# Fitting a nanobody around a leucine on an OB fold

A leucine on one of the target's loops lies at the centre of this binding site, with the nanobody's side chains gathered around it. The target is an OB-fold nucleic acid binding domain-containing protein from Flavobacteriaceae.

Target sequence: MEAKPEVYLNAETLISHFKNKDENFLEAEKIVSIEGTIKEINSLNNRMTILLEGGVDESACVICDMQTDQTKGLKKFKPKDTIRLKGVFKGFLKDAIFLNCVISQRKINE

Starting nanobody: QVQLQESGGGLVQAGGSLRLSCAASGRLDSDINVGWFRQAPGKEREFVATVIRLIGRSVYADFVKGRFTLSRDNAKNMVYLQMNSLKPEDTAVYYCGAFELSGSRNPVDGVEYWGQGTQVTVSS

Predicted starting complex, target first:
């Protein structure tokens, strides 16, 4: 879990590229640092999933499936908070899908 | 080697219901999803619905608007599409497809295996 992000993105930026039909903007299997506003935090089948907002009046979002060891760190977050995650981009299907996500810790001067 | 076989198509009046079935045989890696697609006469094949297997989340095309519901029988390797409130514009050949997610907006591009299709005709 020490893989470094290959790409740094904002959730709204990612969804905007998808909505504008202008690419395979991001290749599947890239490791991405993704930042955004939490729309929803879900627990399903012992899996935690964070949905990040895709923009104003935008129904598409970024779905982040969290690693199981991230549950404790997520307790302090709620909808409308900003969060930074690192995960593997798997593709689009109405929403952008990320797996194996961890909370990215901010380190001043790192 | 994956084989997919659709069934359950037919002729139905507008407002009616049909249940489509997709039988999958062979081995699917966990990254491979089985989904429903359709092709109306003179149009390109388009995505309808799937469950993303790695996260267990159902995804429906916008035109579905709550009218269709997916379900699965994992013991029998079956995927079902319950179609309610059918409209004449739902008339198409319906296919199940085995596909992997990609950076493409069009999931049709990622389909590795197609079924033979089942005709759904909705009369007014």
């Amino acid at each position: 879990m020490e893989a470094k992000p290959e790409v740094y993105l904002n959730a709204e930026t990612l969804i905007s590229h998808f909505k504008n039909k202008d690419e395979n903007f991001l290749e599947a299997e890239k490791i991405v640092s993704i930042e955004g506003t939490i729309k929803e935090i879900n627990s399903l089948n012992n899996r935690m999933t964070i949905l990040l907002e895709g923009g104003v009046d935008e129904s598409a979002c970024v779905i982040c499936d969290m690693q199981t060891d991230q549950t404790k760190g997520l307790k302090k977050f709620k909808p409308k908070d900003t969060i930074r995650l690192k995960g593997v981009f798997k593709g689009f299907l109405k929403d952008a899908i990320f797996l194996n996500c961890v909370i990215s810790q901010r380190k001043i001067n790192e | 080697q994956v084989q997919l076989q659709e069934s359950g198509g037919g002729l139905v009046q507008a407002g009616g219901s049909l249940r489509l079935s997709c039988a999958a045989s062979g081995r699917l890696d966990s990254d491979i999803n089985v989904g429903w697609f359709r092709q109306a006469p003179g149009k390109e094949r388009e995505f309808v619905a799937t469950v993303i297997r790695l996260i267990g989340r159902s995804v429906y095309a916008d035109f579905v608007k709550g009218r269709f519901t997916l379900s699965r029988d994992n013991a029998k390797n079956m995927v079902y599409l319950q179609m309610n409130s059918l409209k004449p514009e739902d008339t198409a050949v319906y296919y199940c497809g085995a596909f992997e997610l990609s950076g493409s907006r069009n999931p049709v591009d990622g389909v590795e295996y197609w079924g033979q299709g089942t005709q759904v005709t909705v009369s007014s």

All structures and binding outcomes here came from computation, and none was measured. Residues are numbered sequentially along each chain, with no antibody numbering scheme.

That leucine is the target's L93, which was surrounded by the nanobody's framework F47, CDR2 V59 and CDR3 F99, L101 and P107. CDR2 also covered strands carrying the target's I63, I97 and L99, while CDR3 reached toward its F18. Every mutation below is in the nanobody, and each mutant was compared with the parent, meaning the best design up to that point.

## I52V and F99I

The mutant carrying I52V in CDR2 and F99I in CDR3 ranked worse. In the parent, I52 lay against the target's I97 and F99 against its L93. Both replacements are smaller and may have loosened this hydrophobic cluster, but the mutant had no reliable pose to check.

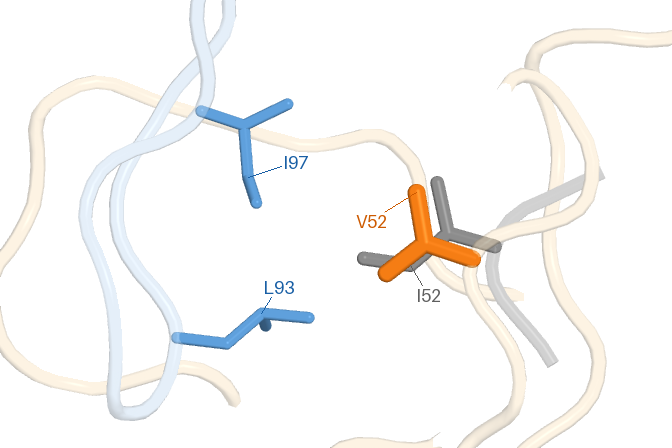
I52V near the target's L93 and I97, with the old side chain in gray, the new one in orange and target residues in blue. The close-ups each come from a single predicted structure, whose polar contacts are dashed; a bond that most other predictions lack is treated as absent in the text.

## L101G, G103D and R105Q

Combining L101G, G103D and R105Q in CDR3 was predicted to be severely damaging. L101 had covered the target's K90, L93 and I97, and R105 had hydrogen-bonded to the backbone of its F18. Glycine removes the leucine's packing surface, while aspartate brings charge close to the target's L26 and F89. With the binding mode uncertain, either explanation is an inference.

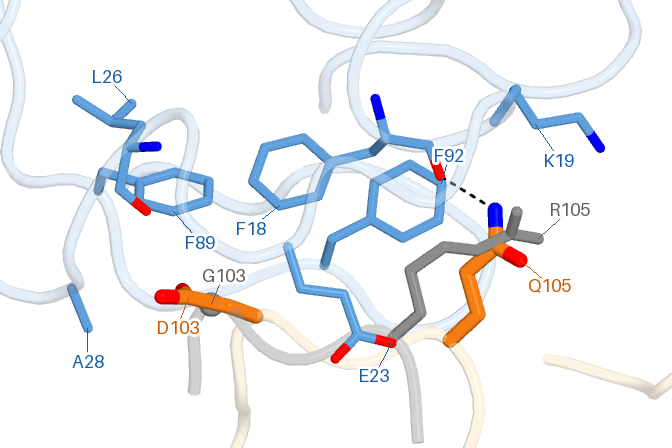
R105Q and G103D with target residues including F18, E23, L26 and F89.

## E100K and S104K

With E100K and S104K in CDR3, the nanobody ranked better and became the parent. E100 had sat near the target's E29, placing negative charges together. K100 made no lasting contact, and K104 only grazed the target's F92, as the serine had. Relief of repulsion is a plausible cause, although the mutations were not tested separately.

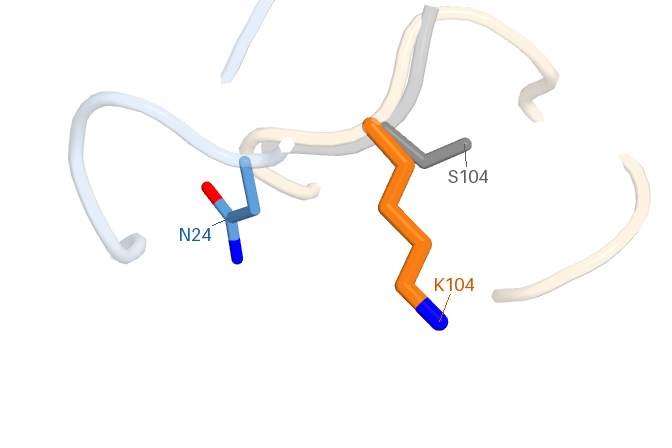
S104K beside the target's N24.

## I52V and S102L

Pairing I52V with CDR3's S102L ranked far worse. I52 had touched the target's L93 and I97, and S102 had formed a backbone-to-backbone hydrogen bond with its F92. Leucine could make the same bond, but its bulk might prevent the close approach required. No dependable pose emerged, and I52V may share the blame.

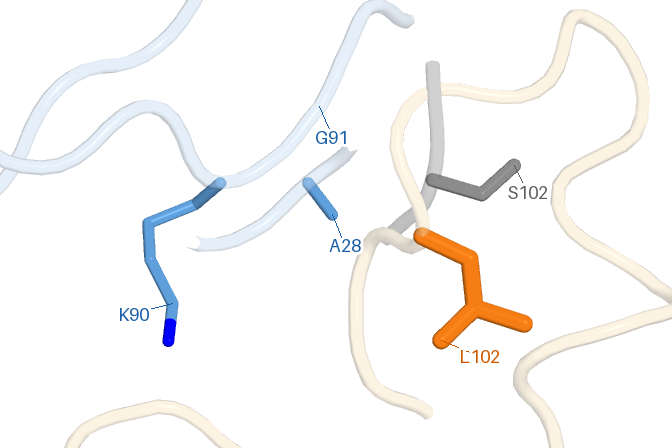
S102L near the target's A28, K90 and G91.

## G103Y, K104V and P107Y

The CDR3 mutant G103Y, K104V and P107Y was predicted to bind much more weakly. G103 had skimmed the target's F18, L26, F89 and G91, while P107 rested on its L93. Tyrosines may be too large for these places, and replacing glycine and proline changes the shapes a loop can adopt. The complex could not be modelled with confidence.

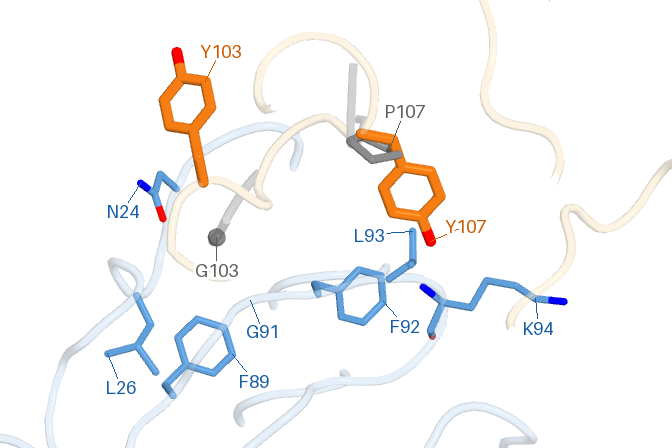
G103Y and P107Y, laid onto the parent's pose, with target residues including L26, F89 and L93.

## D31H, G103Q and K104V

D31H in CDR1, together with G103Q and K104V, ranked far below the parent. D31 had been close to the target's E29, so histidine removed a possible repulsion. Any benefit may have been outweighed by crowding at 103 or the loss of the lysine at 104; there was no trustworthy pose to decide.

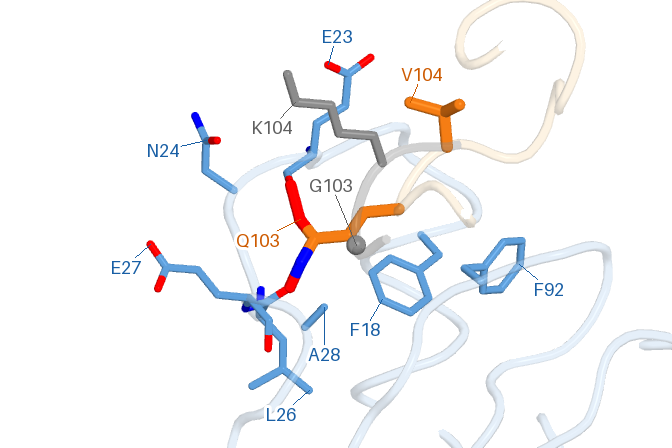
G103Q and K104V with target residues including F18, E23, L26 and F92.

## T50M, L101M and G103V

Introducing T50M in CDR2 with L101M and G103V was predicted to do heavy damage, and left the pose unresolved. T50 had only brushed the target's L93, whereas L101 had nestled among its K90, G91, L93 and I97. All the new side chains are nonpolar, which suggests that hydrophobicity is insufficient here without a matching shape.

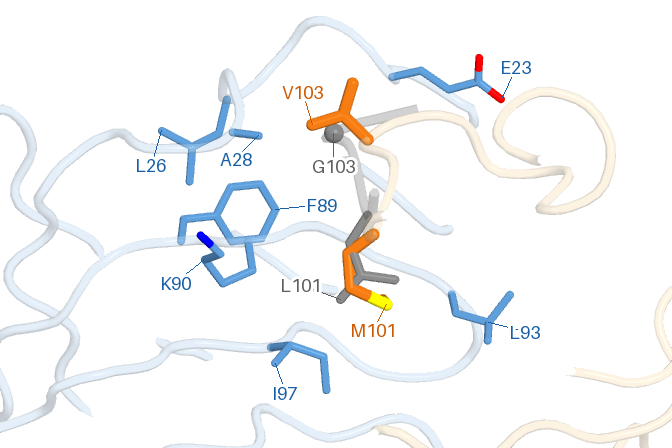
G103V and L101M with target residues including L26, F89, L93 and I97.

## L54K and V59I

The CDR2 mutations L54K and V59I were predicted to weaken binding. K54 kept the backbone hydrogen bond to the target's R47 but gave up the leucine's packing on L99. I59 still touched the target's L93, though no longer its K94. The nanobody's D62 gained packing on K94, but Y60 lost its backbone bond to that lysine and I52 lost contact with the target's I97. Disturbance across CDR2 probably explains the decline.

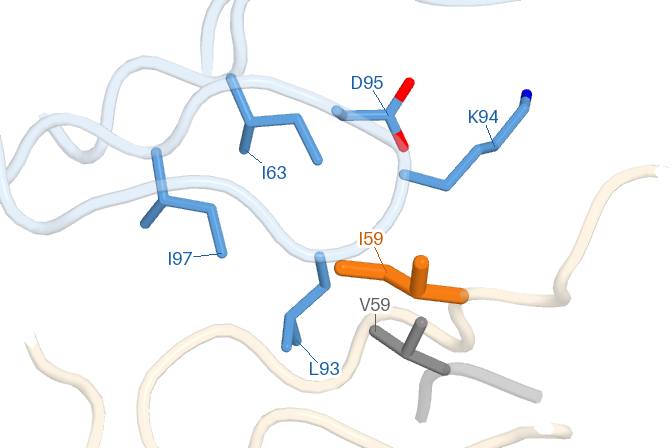
V59I with target residues including L93, K94 and I97.

## L54H, V59F and L101D

A mutant with L54H, V59F and L101D ranked far worse. The original residues had all made nonpolar contacts: L54 with the target's L99, V59 with its L93 and K94, and L101 with its L93 and I97. Burying aspartate is usually costly and phenylalanine needs extra room, but no convincing pose was available to test either idea.

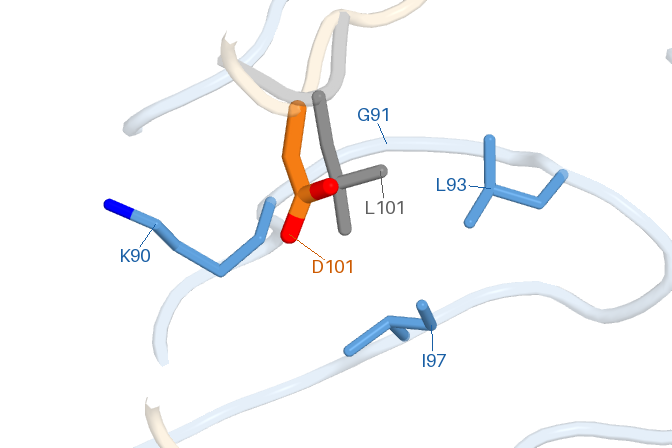
L101D among the target's K90, G91, L93 and I97.

## L101V, G103S and R105M

L101V, G103S and R105M together were predicted to be tolerated, ranking about level with the parent, which was kept. V101 held on to the target's G91, L93 and I97, exchanging K90 for F92. S103 settled against the target's F18. Where R105 had made only glancing contacts in this parent, M105 packed on the target's F18, E23 and F92 and formed a backbone hydrogen bond to E23. These gains may have offset a smaller side chain at 101.

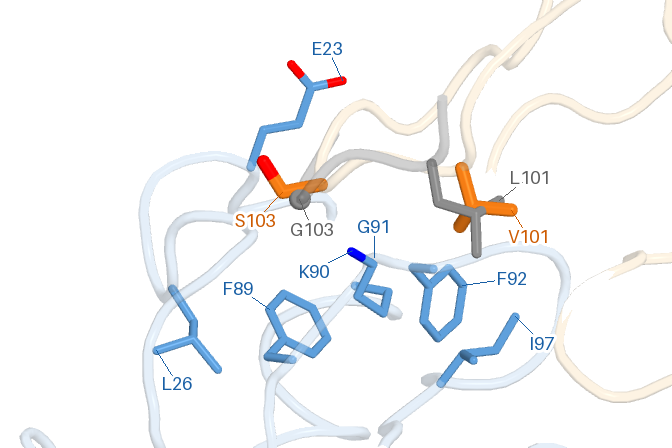
L101V and G103S with target residues including E23, F89, G91 and I97.

## L101Y and K104E

Predicted binding fell sharply with L101Y and K104E, and no pose could be trusted. Tyrosine may overfill the leucine's space beside the target's L93 and I97. K104 had scarcely touched the target, but reversing its charge could be unfavourable near an acidic loop containing the target's E23.

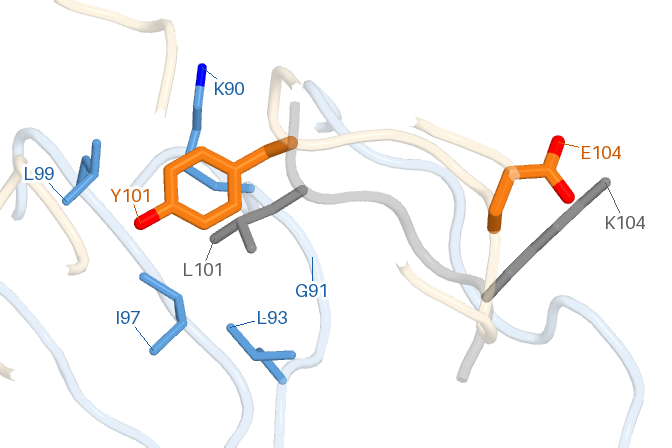
L101Y and K104E, laid onto the parent's pose, with the target's K90, G91, L93, I97 and L99.

## T50Q and R105K

The T50Q and R105K mutant ranked much worse. T50 had been in light contact with the target's L93, and R105 with its F18, K19, K21 and F92. Such slight contacts do not explain the loss, and the mutant's placement was uncertain. Methionine at 50 had also accompanied a large drop, so longer side chains there may be disruptive.

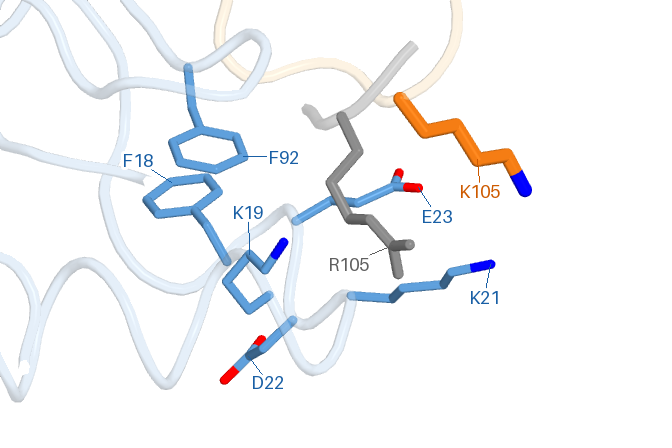
R105K with target residues including F18, K19, K21 and E23.

## G56D and G103S

G56D in CDR2 with G103S was predicted to be advantageous, and this mutant became the parent. Position 56 had no persistent target contact before or after. S103, however, hydrogen-bonded to the backbone of the target's E23, where glycine had merely skimmed the surface. Serine seems small enough to fit while adding a useful hydroxyl, though a contribution from D56 cannot be excluded.

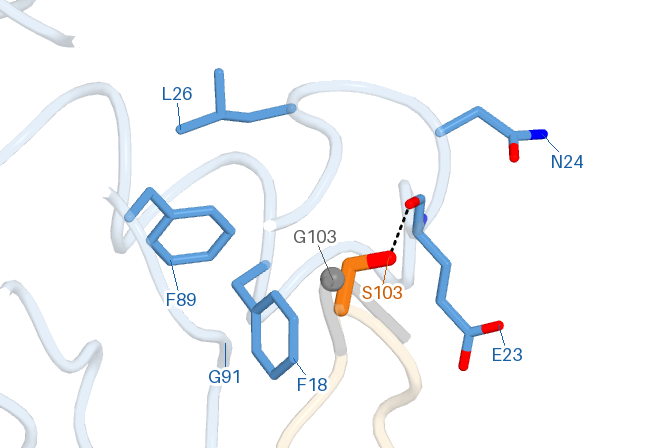
G103S with target residues including F18, E23, L26 and F89.

## L28I, V34I and R105T

Adding L28I and V34I in CDR1 along with R105T gave tighter predicted binding and a new parent. Neither CDR1 position engaged the target steadily. By now R105 packed on the target's F18, K21 and E23, with a backbone hydrogen bond to E23. T105 preserved these contacts and traded a bond to the backbone of the target's K19 for another to E23. That may have helped, as may the CDR1 changes, even though the nanobody's D109 now lay near the like charge of E23.

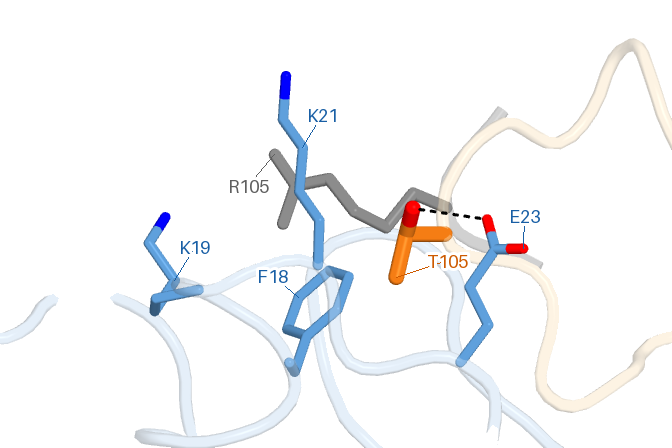
R105T beside the target's F18, K19, K21 and E23.

## I32T and R53Q

I32T in CDR1 and R53Q in CDR2 left the ranking essentially unchanged, so the parent stayed. Neither position made regular contact with the target in either form, which probably explains why losing a hydrophobic side chain and a charge mattered so little.

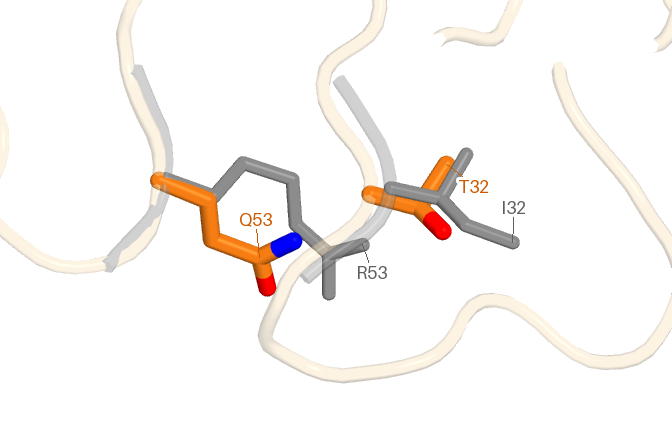
I32T and R53Q, with no target residue close enough to draw.

## R57I and S103H

R57I in CDR2 combined with S103H ranked far worse. I57 kept the arginine's contact with the target's I63 and added T49. H103 lost the bond to the target's E23, instead touching its E27 and bonding to the backbone of its A28. The nanobody's I55 and D62 gained contacts with the target's R47 and S59, respectively. However, its F47 left the target's L93, and its Y60 lost the backbone bond to K94. Histidine's bulk may have shifted the binder, with new contacts failing to compensate for central ones.

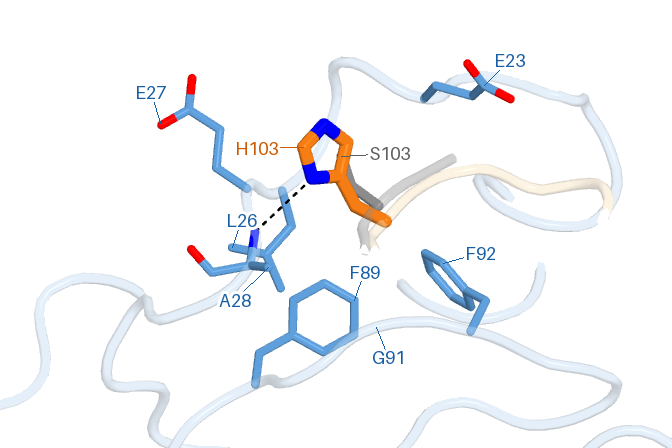
S103H with target residues including E23, E27, A28 and F89.

## G110N and E112D

The CDR3 mutations G110N and E112D were predicted to be neutral and were not carried forward. Both positions lacked stable target contacts before and after, consistent with this end of the loop contributing little directly.

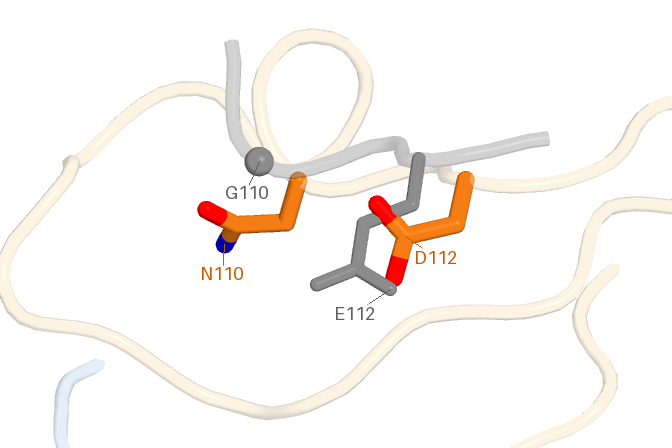
G110N and E112D, with no target residue within drawing range.

## I32T and G110N

Bringing I32T and G110N together ranked about the same as the parent, which remained in place. Neither new residue engaged the target. The nanobody's S103 picked up packing on the target's F18 while T105 lost it on K21, apparently an even exchange.

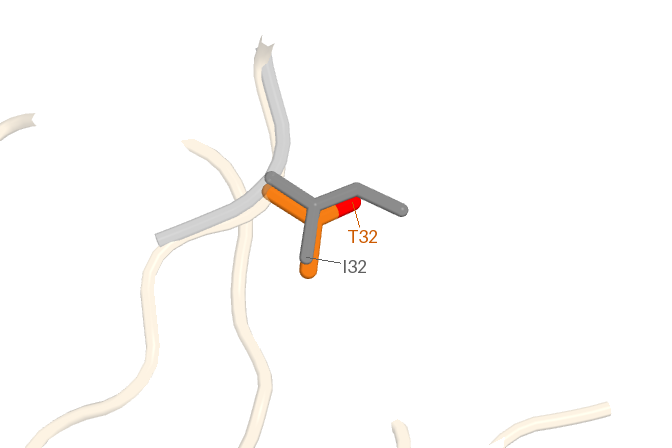
I32T, with no target residue near enough to show.

## R53Q, G110N and E112D

R53Q, G110N and E112D were also predicted to be tolerated as a set, without displacing the parent. None formed a steady target contact. The nanobody's S103 again touched the target's F18, with no evident benefit.

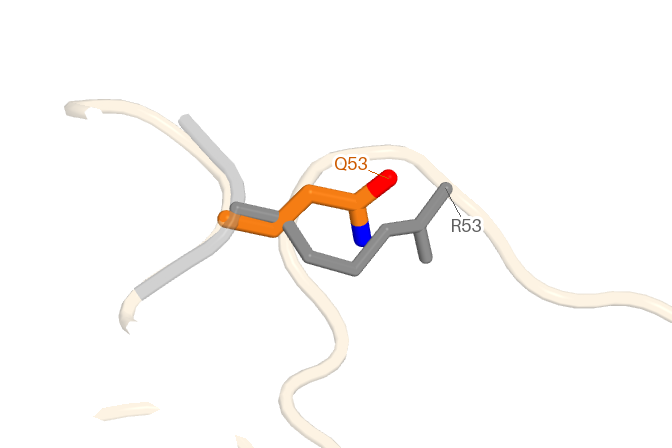
R53Q, with no target residue close enough to appear.

## The resulting nanobody

The best design overall carried L28I, V34I, G56D, E100K, G103S, S104K and R105T. It ranked far better than the start, and its interface was predicted with moderate confidence.

Final nanobody: QVQLQESGGGLVQAGGSLRLSCAASGRIDSDINIGWFRQAPGKEREFVATVIRLIDRSVYADFVKGRFTLSRDNAKNMVYLQMNSLKPEDTAVYYCGAFKLSSKTNPVDGVEYWGQGTQVTVSS

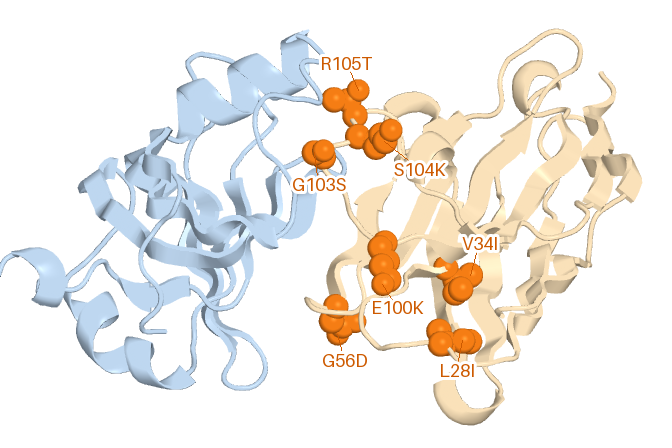
The whole final complex, with the target in pale blue, the nanobody in pale orange and side chains that differ from the start as orange spheres.

## What this target wants from a binder

The predictions favor a closely fitted hydrophobic cover over the target's L93 and I97, supplied by the nanobody's F47, I52, I55, V59, F99, L101 and P107. Position 101 suited a branched aliphatic side chain, leucine or, in one combination, valine. Alongside, the nanobody's L54 covered the target's L99 and R57 lay on its I63.

Polar contacts framed this core. The nanobody's Y60 backbone and acidic D62 held the target's K94, its L54 backbone bonded to R47, and its S102 backbone paired with K90 and F92. Toward the target's E23, the models favor small hydroxyl side chains, serine at 103 and threonine at 105. They also favor lysines at 100 and 104, plausibly because the nearby target surface is acidic.

The predictions argue against anything larger than serine at 103, longer side chains at 50, bulk at 102, and glycine, charge or an aromatic ring at 101. The nanobody's positions 32, 53, 110 and 112 accepted the changes tried but offered no gain. Because every mutant combined mutations, these preferences for individual positions remain inferences.